A nanobody on the chemotaxis protein CheW, followed change by change

The target is the chemotaxis protein CheW from Carnobacterium, possibly a single domain of it.

Target sequence: MEKFIVFTSNHQNFAIPITDVEKIIIMEQPTKIPDTSSYLLGAIPYDENLLPIIDLSERLFKQATAITATTKVIVAEWKTFKIGLVVDDVLSVSNFEEVQAEEA

Starting binder, a nanobody, with residues numbered sequentially along each chain: QVQLQESGGGLVQAGGSLRLSCAASGSISRINAMGWYRQAPGKQRELLASITSDGSTEYADSVKDRFTISRDNAKNTVYLQINSLKPEDTAVYYCNSEVISDDYQLTFYWGQGTQVTVSS

In silico complex, binder last:
């Protein structure tokens, strides 16, 4: 059994395990980094380090996330560092049980 | 902020039982759910049981007949009763909390873990 954050990006539902997530925060305007990919919006100060801010919709669909009152940043761990994923909204925290797992 | 402290782990013979405790302190009125996870060496951390603020519980199929999660609201403490222990239950057991704050902010807190070792 695993617990997931369910969120939307470009009007589609996604899930990320909570074991990969530190927290969900409100979008902050990042400091831009010149000459980088369009999906890297910049960085913000975070826990005495820099947190890169990735527009998930731009990365996956080449469609920039519209910043609204529901826009969230999911602070996720990737390998040995953290990233901020910009998403349209967070819908729920849900449990998933493997009912048809390959070998269960 | 929420702080979580696990206790109750230790060395136990196969077939034995332990009661794990997780005491929550800090901004406890904003806790939405608490849960118990475990991680054995070389394996991923897995969810065992969860309990929401309204008292609803869920269990992983692998442990639902042996493990029981409960909550003492007066003590802000969540328990995991782990019965009929097997050597494969050997792991570090982690308490987790989900805290909801202003404007859809959600934070996950973890305890440091308590070791459970089951010998044959």
């Amino acid at each position: 059994m695993e617990k997931f954050i369910v969120f939307t990006s470009n009007h589609q539902n996604f899930a990320i395990p909570i074991t990969d997530v530190e927290k969900i925060i409100i979008m902050e305007q990042p400091t831009k980094i010149p000459d980088t990919s369009s999906y890297l919006l910049g960085a913000i100060p975070y826990d005495e380090n820099l947190l890169p801010i990735i527009d998930l919709s731009e990365r996956l669909f080449k469609q920039a996330t519209a910043i609204t009152a529901t826009t969230k940043v999911i602070v996720a761990e990737w390998k040995t560092f953290k990233i901020g994923l910009v998403v349209d909204d967070v819908l729920s925290v849900s449990n998933f049980e493997e009912v048809q797992a390959e070998e269960a | 902020q929420v702080q979580l402290q696990e206790s109750g782990g230790g060395l136990v013979q196969a077939g034995g039982s332990l009661r794990l405790s997780c005491a929550a302190s800090g901004s406890i009125s904003r806790i939405n759910a608490m849960g118990w996870y475990r991680q054995a060496p070389g394996k991923q951390r897995e969810l065992l049981a969860s309990i929401t603020s309204d008292g609803s519980t869920e269990y992983a199929d692998s442990v639902k007949d042996r493990f029981t999660i409960s909550r003492d609201n007066a003590k802000n403490t969540v328990y995991l009763q782990i019965n009929s222990l097997k050597p494969e239950d050997t792991a570090v057991y982690y308490c987790n909390s989900e805290v909801i704050s202003d404007d859809y902010q959600l934070t996950f807190y973890w305890g440091q873990g308590t070791q459970v070792t089951v010998s044959s």

The structures and outcomes below alike come from a structure prediction model, and no experiment has confirmed any of them.

The first step makes two changes to the starting design: aspartic acid in place of Glu58, in the second CDR loop, and arginine in place of Phe108, in the third. The bottom line on the pair is far poorer predicted binding, so the starting design remains the baseline. There, Glu58 hydrogen-bonds to the target's Asn95, while Phe108 packs against the target's Ile5, Ile18 and Val21, and its backbone hydrogen-bonds with Glu22. With both changes the model finds no pose it trusts. A charged arginine probably suits that greasy patch badly, but the pair cannot be separated here.

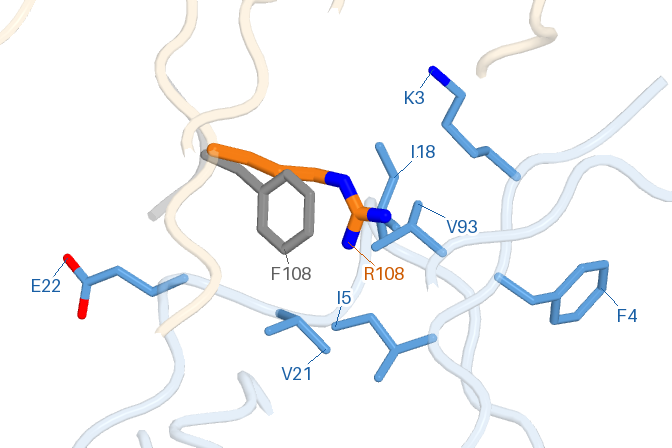
Arginine in place of Phe108, with the old side chain in gray, the new one in orange and the target's Ile5, Ile18, Val21 and Glu22 among the residues in blue, laid onto the earlier design's pose. Here and below, any dashes link polar atoms that lie close in one sampled model; the text goes by what most predictions agree on, which may be fewer bonds.

The next step tries aspartic acid in place of Thr107, in the third CDR loop; binding to the target drops sharply, per the model, and the baseline stands. Thr107 packs on the target's Lys23. An acid beside a lysine looks reasonable on charge alone, yet the model offers no dependable pose, and the contacts do not explain why.

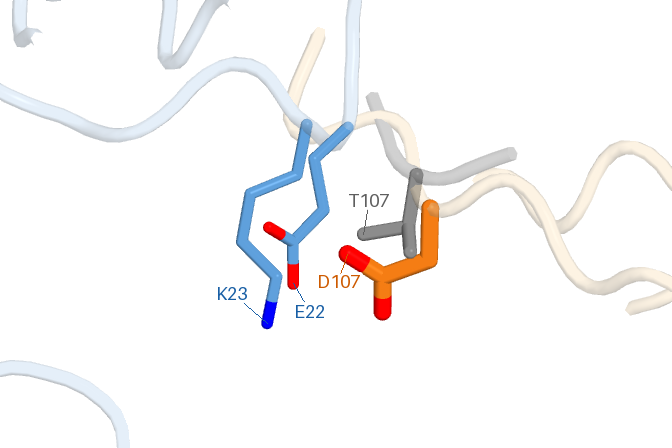
Aspartic acid in place of Thr107, shown with the target's Glu22 and Lys23.

Two changes come together in the following step: tyrosine in place of Ser50, in the second CDR loop, and methionine in place of Leu106, in the third. The modeled complex suggests that the pair tightens binding to the target, and both are carried into a new baseline. Ser50 only grazes the target's Lys3 and Asn95, whereas Tyr50 packs on Met1 and Lys3. Met106 keeps Leu106's packing on Ile24 and its backbone hydrogen bond there, and adds contact with Val93. Glu58 loses its hydrogen bond to Asn95. The extra nonpolar contact may outweigh that loss, though neither change can be credited alone.

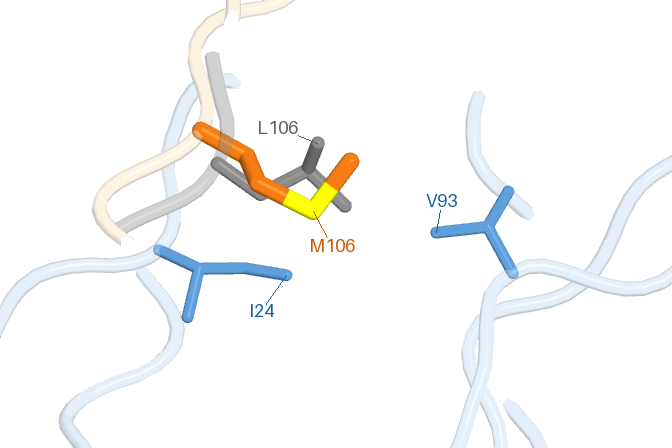
Methionine in place of Leu106, shown with the target's Ile24 and Val93.

Arginine in place of Phe108 now comes alone, on the new baseline. The bottom line is again far poorer predicted binding, and the change is dropped. Phe108 still packs on the target's Ile5, Ile18 and Val21 in the baseline, and with arginine no reliable pose emerges. Here the arginine is the only change, so the loss is its own; a positive charge among nonpolar side chains is the likely reason.

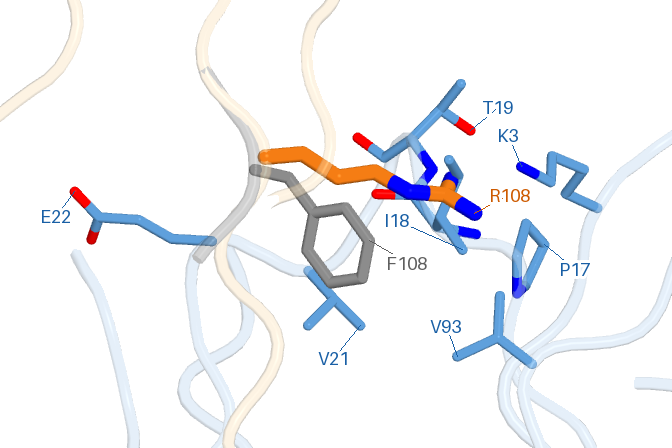
Arginine in place of Phe108, laid onto the earlier design's pose near the target's Ile18, Val21 and Glu22.

The next step tries tryptophan in place of Glu98, in the third CDR loop; binding drops steeply, per the model, and the baseline is kept. Glu98 forms a salt bridge with the target's Lys3. Tryptophan is large and uncharged, so it cannot replace that ionic pairing, which probably contributes to the failure to find a convincing pose.

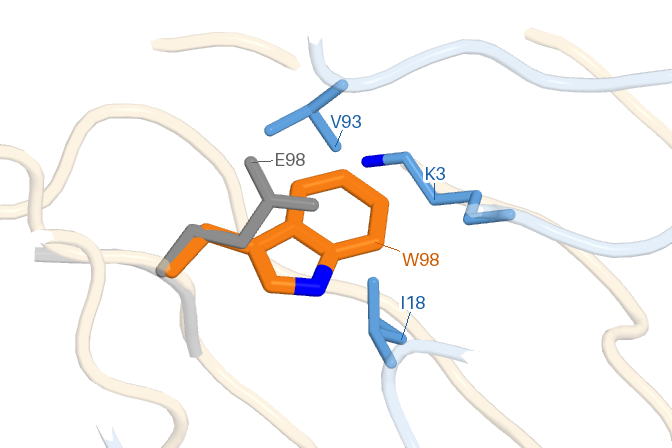
Tryptophan in place of Glu98, laid onto the earlier design's pose near the target's Lys3, Ile18 and Val93.

In the next step, phenylalanine takes the place of Tyr104, in the third CDR loop. The modeled complex suggests that this change tightens binding to the target, and Phe104 joins the baseline. The contacts do not account for the gain: Tyr104 packs on the target's Lys72, while Phe104 makes only light contact with Lys72 and Ile24. The change removes a hydroxyl and keeps the aromatic ring.

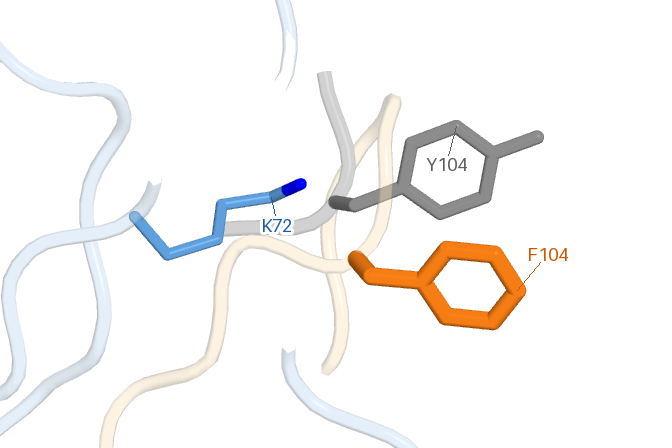
Phenylalanine in place of Tyr104, shown with the target's Lys72.

Next comes valine in place of Met106. The bottom line is far poorer predicted binding, and methionine stays. Valine keeps the backbone hydrogen bond with the target's Ile24 and the packing on it, but loses Val93. Glu58 regains its hydrogen bond to Asn95, which evidently does not compensate in the model. Valine's shorter side chain may simply leave less nonpolar contact.

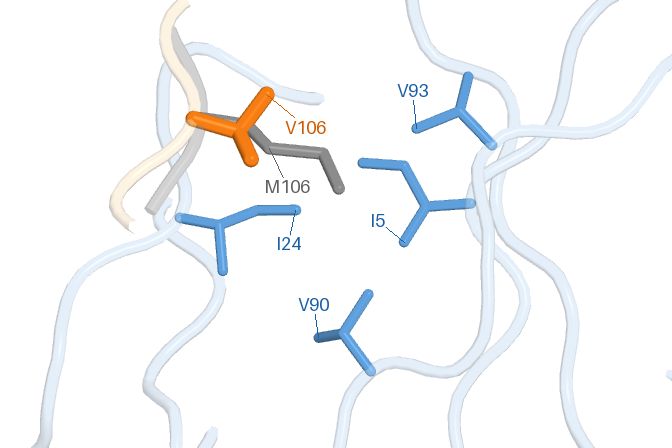
Valine in place of Met106, shown with the target's Ile24, Val90 and Val93.

The next step tries aspartic acid in place of Thr107 once more, now on a baseline with Tyr50, Phe104 and Met106; binding to the target rises, per the model, and Asp107 is carried forward. Thr107 packs on the target's Lys23; Asp107 does too and adds a salt bridge, a plausible source of the gain. Nearby, Ile100 now packs on Val93 and Phe104 on Val90, while Leu47 loses its contact with Glu2. Why the same change fares so differently on the two baselines is not clear from the contacts.

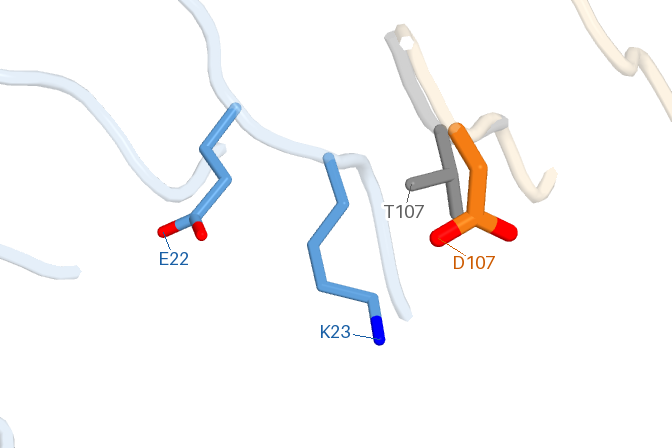
Aspartic acid in place of Thr107, shown with the target's Glu22 and Lys23 on the later baseline.

Two changes follow together: serine in place of Tyr50 and isoleucine in place of Phe108. The modeled complex suggests that the pair leaves binding to the target about the same, so neither is adopted. Ser50 only skims the target's Lys3, where Tyr50 packs on Met1 and Lys3. Ile108 keeps the backbone hydrogen bond with Glu22 and packing on Ile18 and Val21, but loses Ile5. Isoleucine is nonpolar like phenylalanine, which may help to preserve the pose. The separate effects remain unknown.

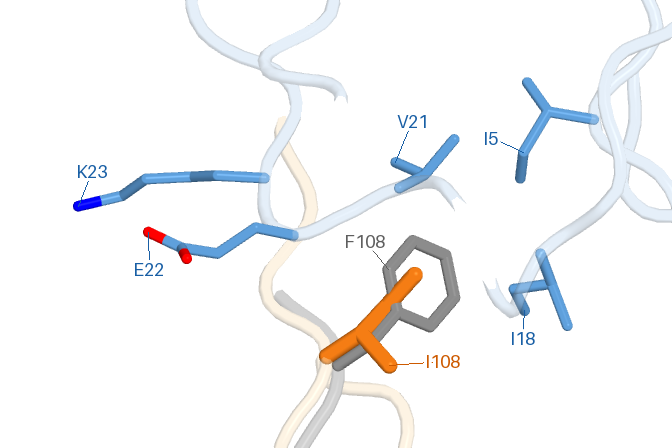
Isoleucine in place of Phe108, shown with the target's Ile5, Ile18, Val21 and Glu22.

Aspartic acid in place of Glu58 is now taken alone. The bottom line is predicted binding about the same, and Glu58 stays. In the baseline Glu58 only brushes the target's Met1; Asp58 packs on it and hydrogen-bonds to Asn95. Both residues are acidic, so the charge is unchanged, but the contacts do not show why the added bond brings no gain.

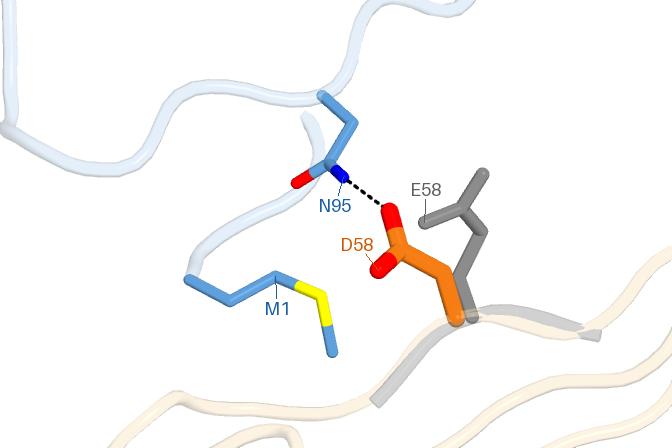
Aspartic acid in place of Glu58, shown with the target's Met1 and Asn95.

The next step tries isoleucine in place of Phe104; binding drops greatly, per the model, and phenylalanine remains. Phe104 packs on the target's Val90, while Ile104 packs on Ile26 and Lys72 instead. Glu98 and Ile100 also lose their packing on Lys3 and Val93, and Asp103 loses its backbone hydrogen bond to Lys72. Isoleucine is nonpolar but not aromatic, so the ring itself may matter here.

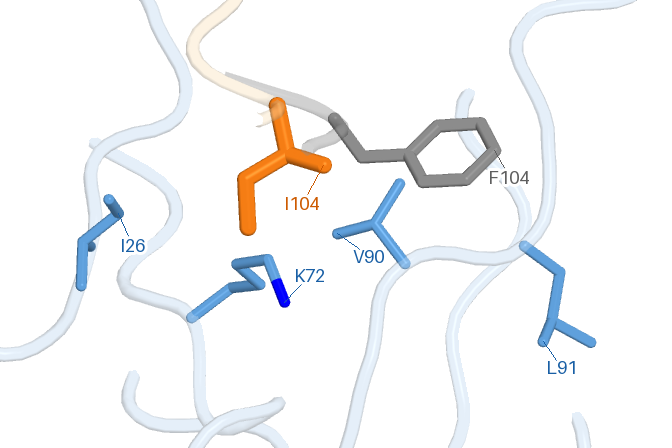
Isoleucine in place of Phe104, shown with the target's Ile26, Lys72 and Val90.

Phenylalanine in place of Asp103, in the third CDR loop, is then paired with arginine in place of Phe108. The modeled complex suggests that together they loosen binding to the target severely, and the baseline holds. Asp103 contributes a backbone hydrogen bond to the target's Lys72, and Phe108 its usual nonpolar packing. No trustworthy pose results. Arginine at 108 has already failed alone on an earlier baseline, so this step says little about Phe103.

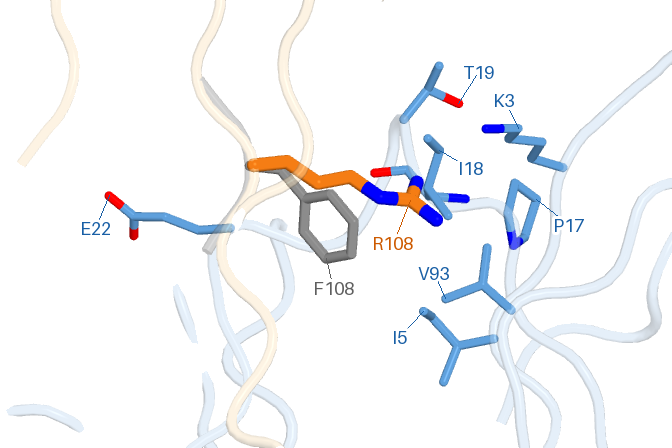
Arginine in place of Phe108, from the step that also changes Asp103, laid onto the earlier design's pose near the target's Ile5, Ile18 and Glu22.

Tyrosine in place of Glu98 comes next. The bottom line is far poorer predicted binding, and glutamic acid is retained. In the baseline Glu98 both packs on the target's Lys3 and forms a salt bridge with it. Tyrosine, like tryptophan before it, has no negative charge to offer the lysine, and again the model settles on no clear pose.

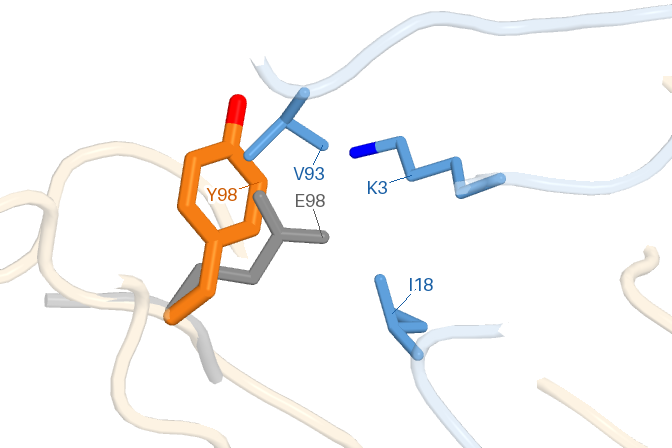
Tyrosine in place of Glu98, laid onto the earlier design's pose near the target's Lys3, Ile18 and Val93.

The next step tries tyrosine in place of Asp103; binding to the target drops, per the model, and Asp103 stays. Tyr103 keeps the backbone hydrogen bond to the target's Lys72 and gains packing on Ile26. However, Glu98 no longer packs on Lys3, nor Ile100 on Val93. Those losses may outweigh what the bulky ring gains.

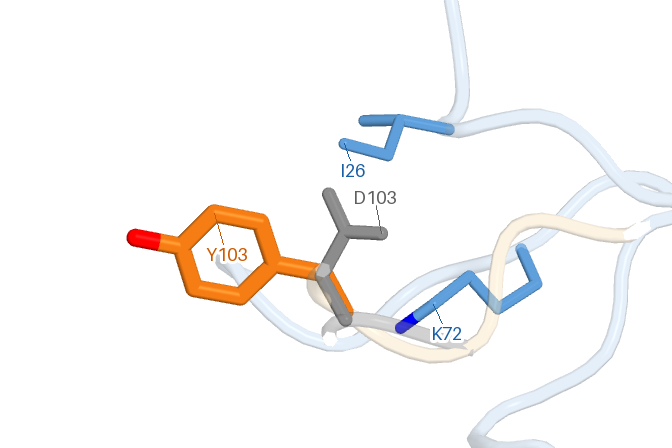
Tyrosine in place of Asp103, shown with the target's Ile26 and Lys72.

Histidine now takes the place of Phe108. The modeled complex suggests that this change greatly loosens binding to the target, and phenylalanine remains. Histidine keeps an aromatic ring but is much more polar, a likely poor match for the target's Ile5, Ile18 and Val21. No confident placement is found.

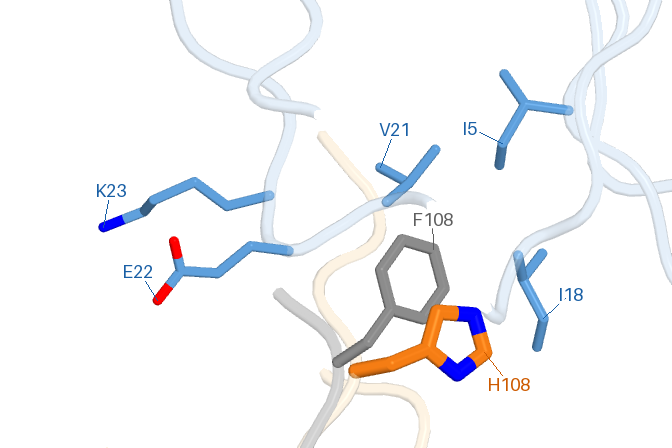
Histidine in place of Phe108, laid onto the earlier design's pose near the target's Ile5, Ile18 and Val21.

Valine in place of Met106 is then repeated on the baseline that carries Asp107. The bottom line is once more far poorer predicted binding, and methionine stays. The backbone hydrogen bond with the target's Ile24 survives, but packing on Val93 is lost, as are Phe104's contact with Val90 and Asp103's backbone hydrogen bond to Lys72. The smaller side chain again seems a poor substitute.

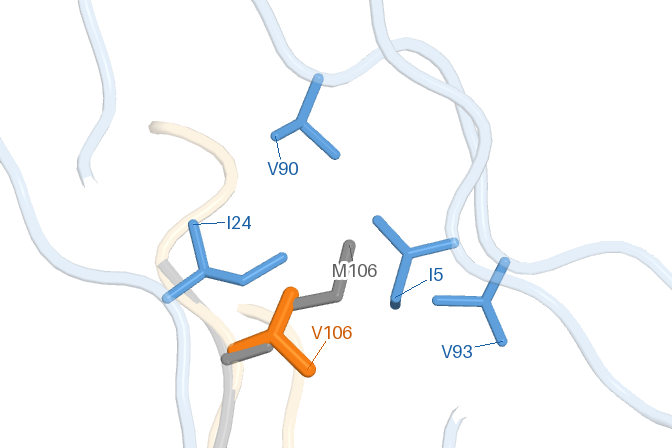
Valine in place of Met106, shown with the target's Ile24, Val90 and Val93 on the later baseline.

A further step tries arginine in place of Phe108 alone on this same baseline; binding drops drastically, per the model, and the change is rejected. Once again there is no credible pose. Arginine by itself is therefore enough to spoil the prediction here, consistent with a charge poorly suited to the target's nonpolar Ile5, Ile18 and Val21.

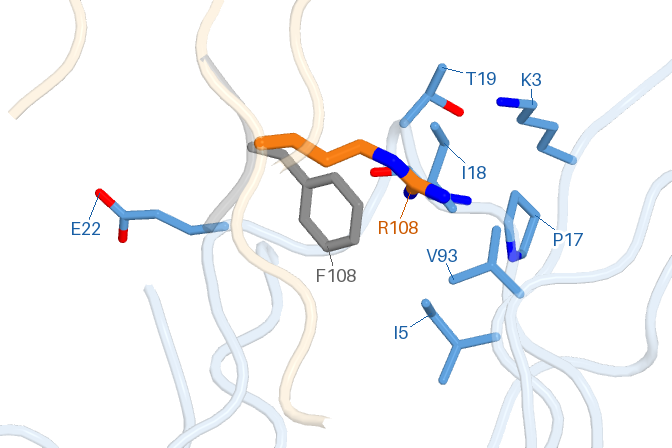
Arginine in place of Phe108, laid onto the earlier design's pose near the target's Ile5, Ile18 and Glu22 on the later baseline.

The best design is thus the baseline with Tyr50, Phe104, Met106 and Asp107, which is predicted to bind far better than the starting design, in a confidently modeled interface.

Final binder sequence: QVQLQESGGGLVQAGGSLRLSCAASGSISRINAMGWYRQAPGKQRELLAYITSDGSTEYADSVKDRFTISRDNAKNTVYLQINSLKPEDTAVYYCNSEVISDDFQMDFYWGQGTQVTVSS

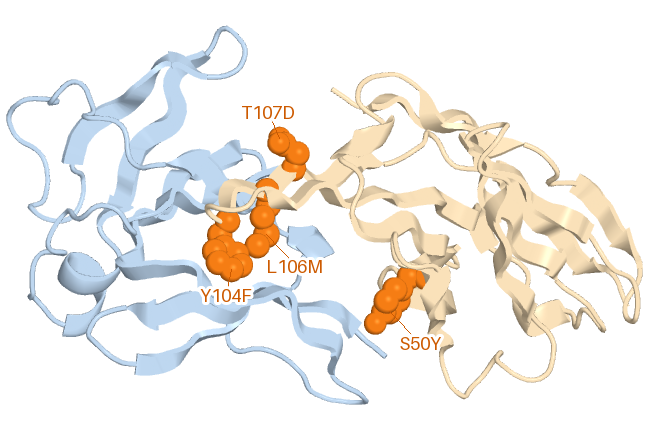
The whole final complex, with the target in pale blue, the binder in pale orange and the side chains that differ from the start as orange spheres.

What the predictions favor for this target is a third CDR loop that combines nonpolar side chains with well-placed acids. Position 108 wants a nonpolar side chain against Ile5, Ile18 and Val21: arginine and histidine fail, while isoleucine is seen only alongside another change. Position 106 favors methionine over the shorter valine, against Ile24 and Val93. Position 104 favors phenylalanine over both tyrosine and isoleucine. Glutamic acid at 98 suits Lys3, and large uncharged aromatics there are best avoided. Aspartic acid at 107 can pair with Lys23, but its benefit depends on the rest of the design. At 103, aspartic acid is preferred to tyrosine; phenylalanine is never tested alone. In the second CDR loop, position 58 accepts either acid, and tyrosine at 50 adds contact with Met1 and Lys3, though its own contribution is never isolated.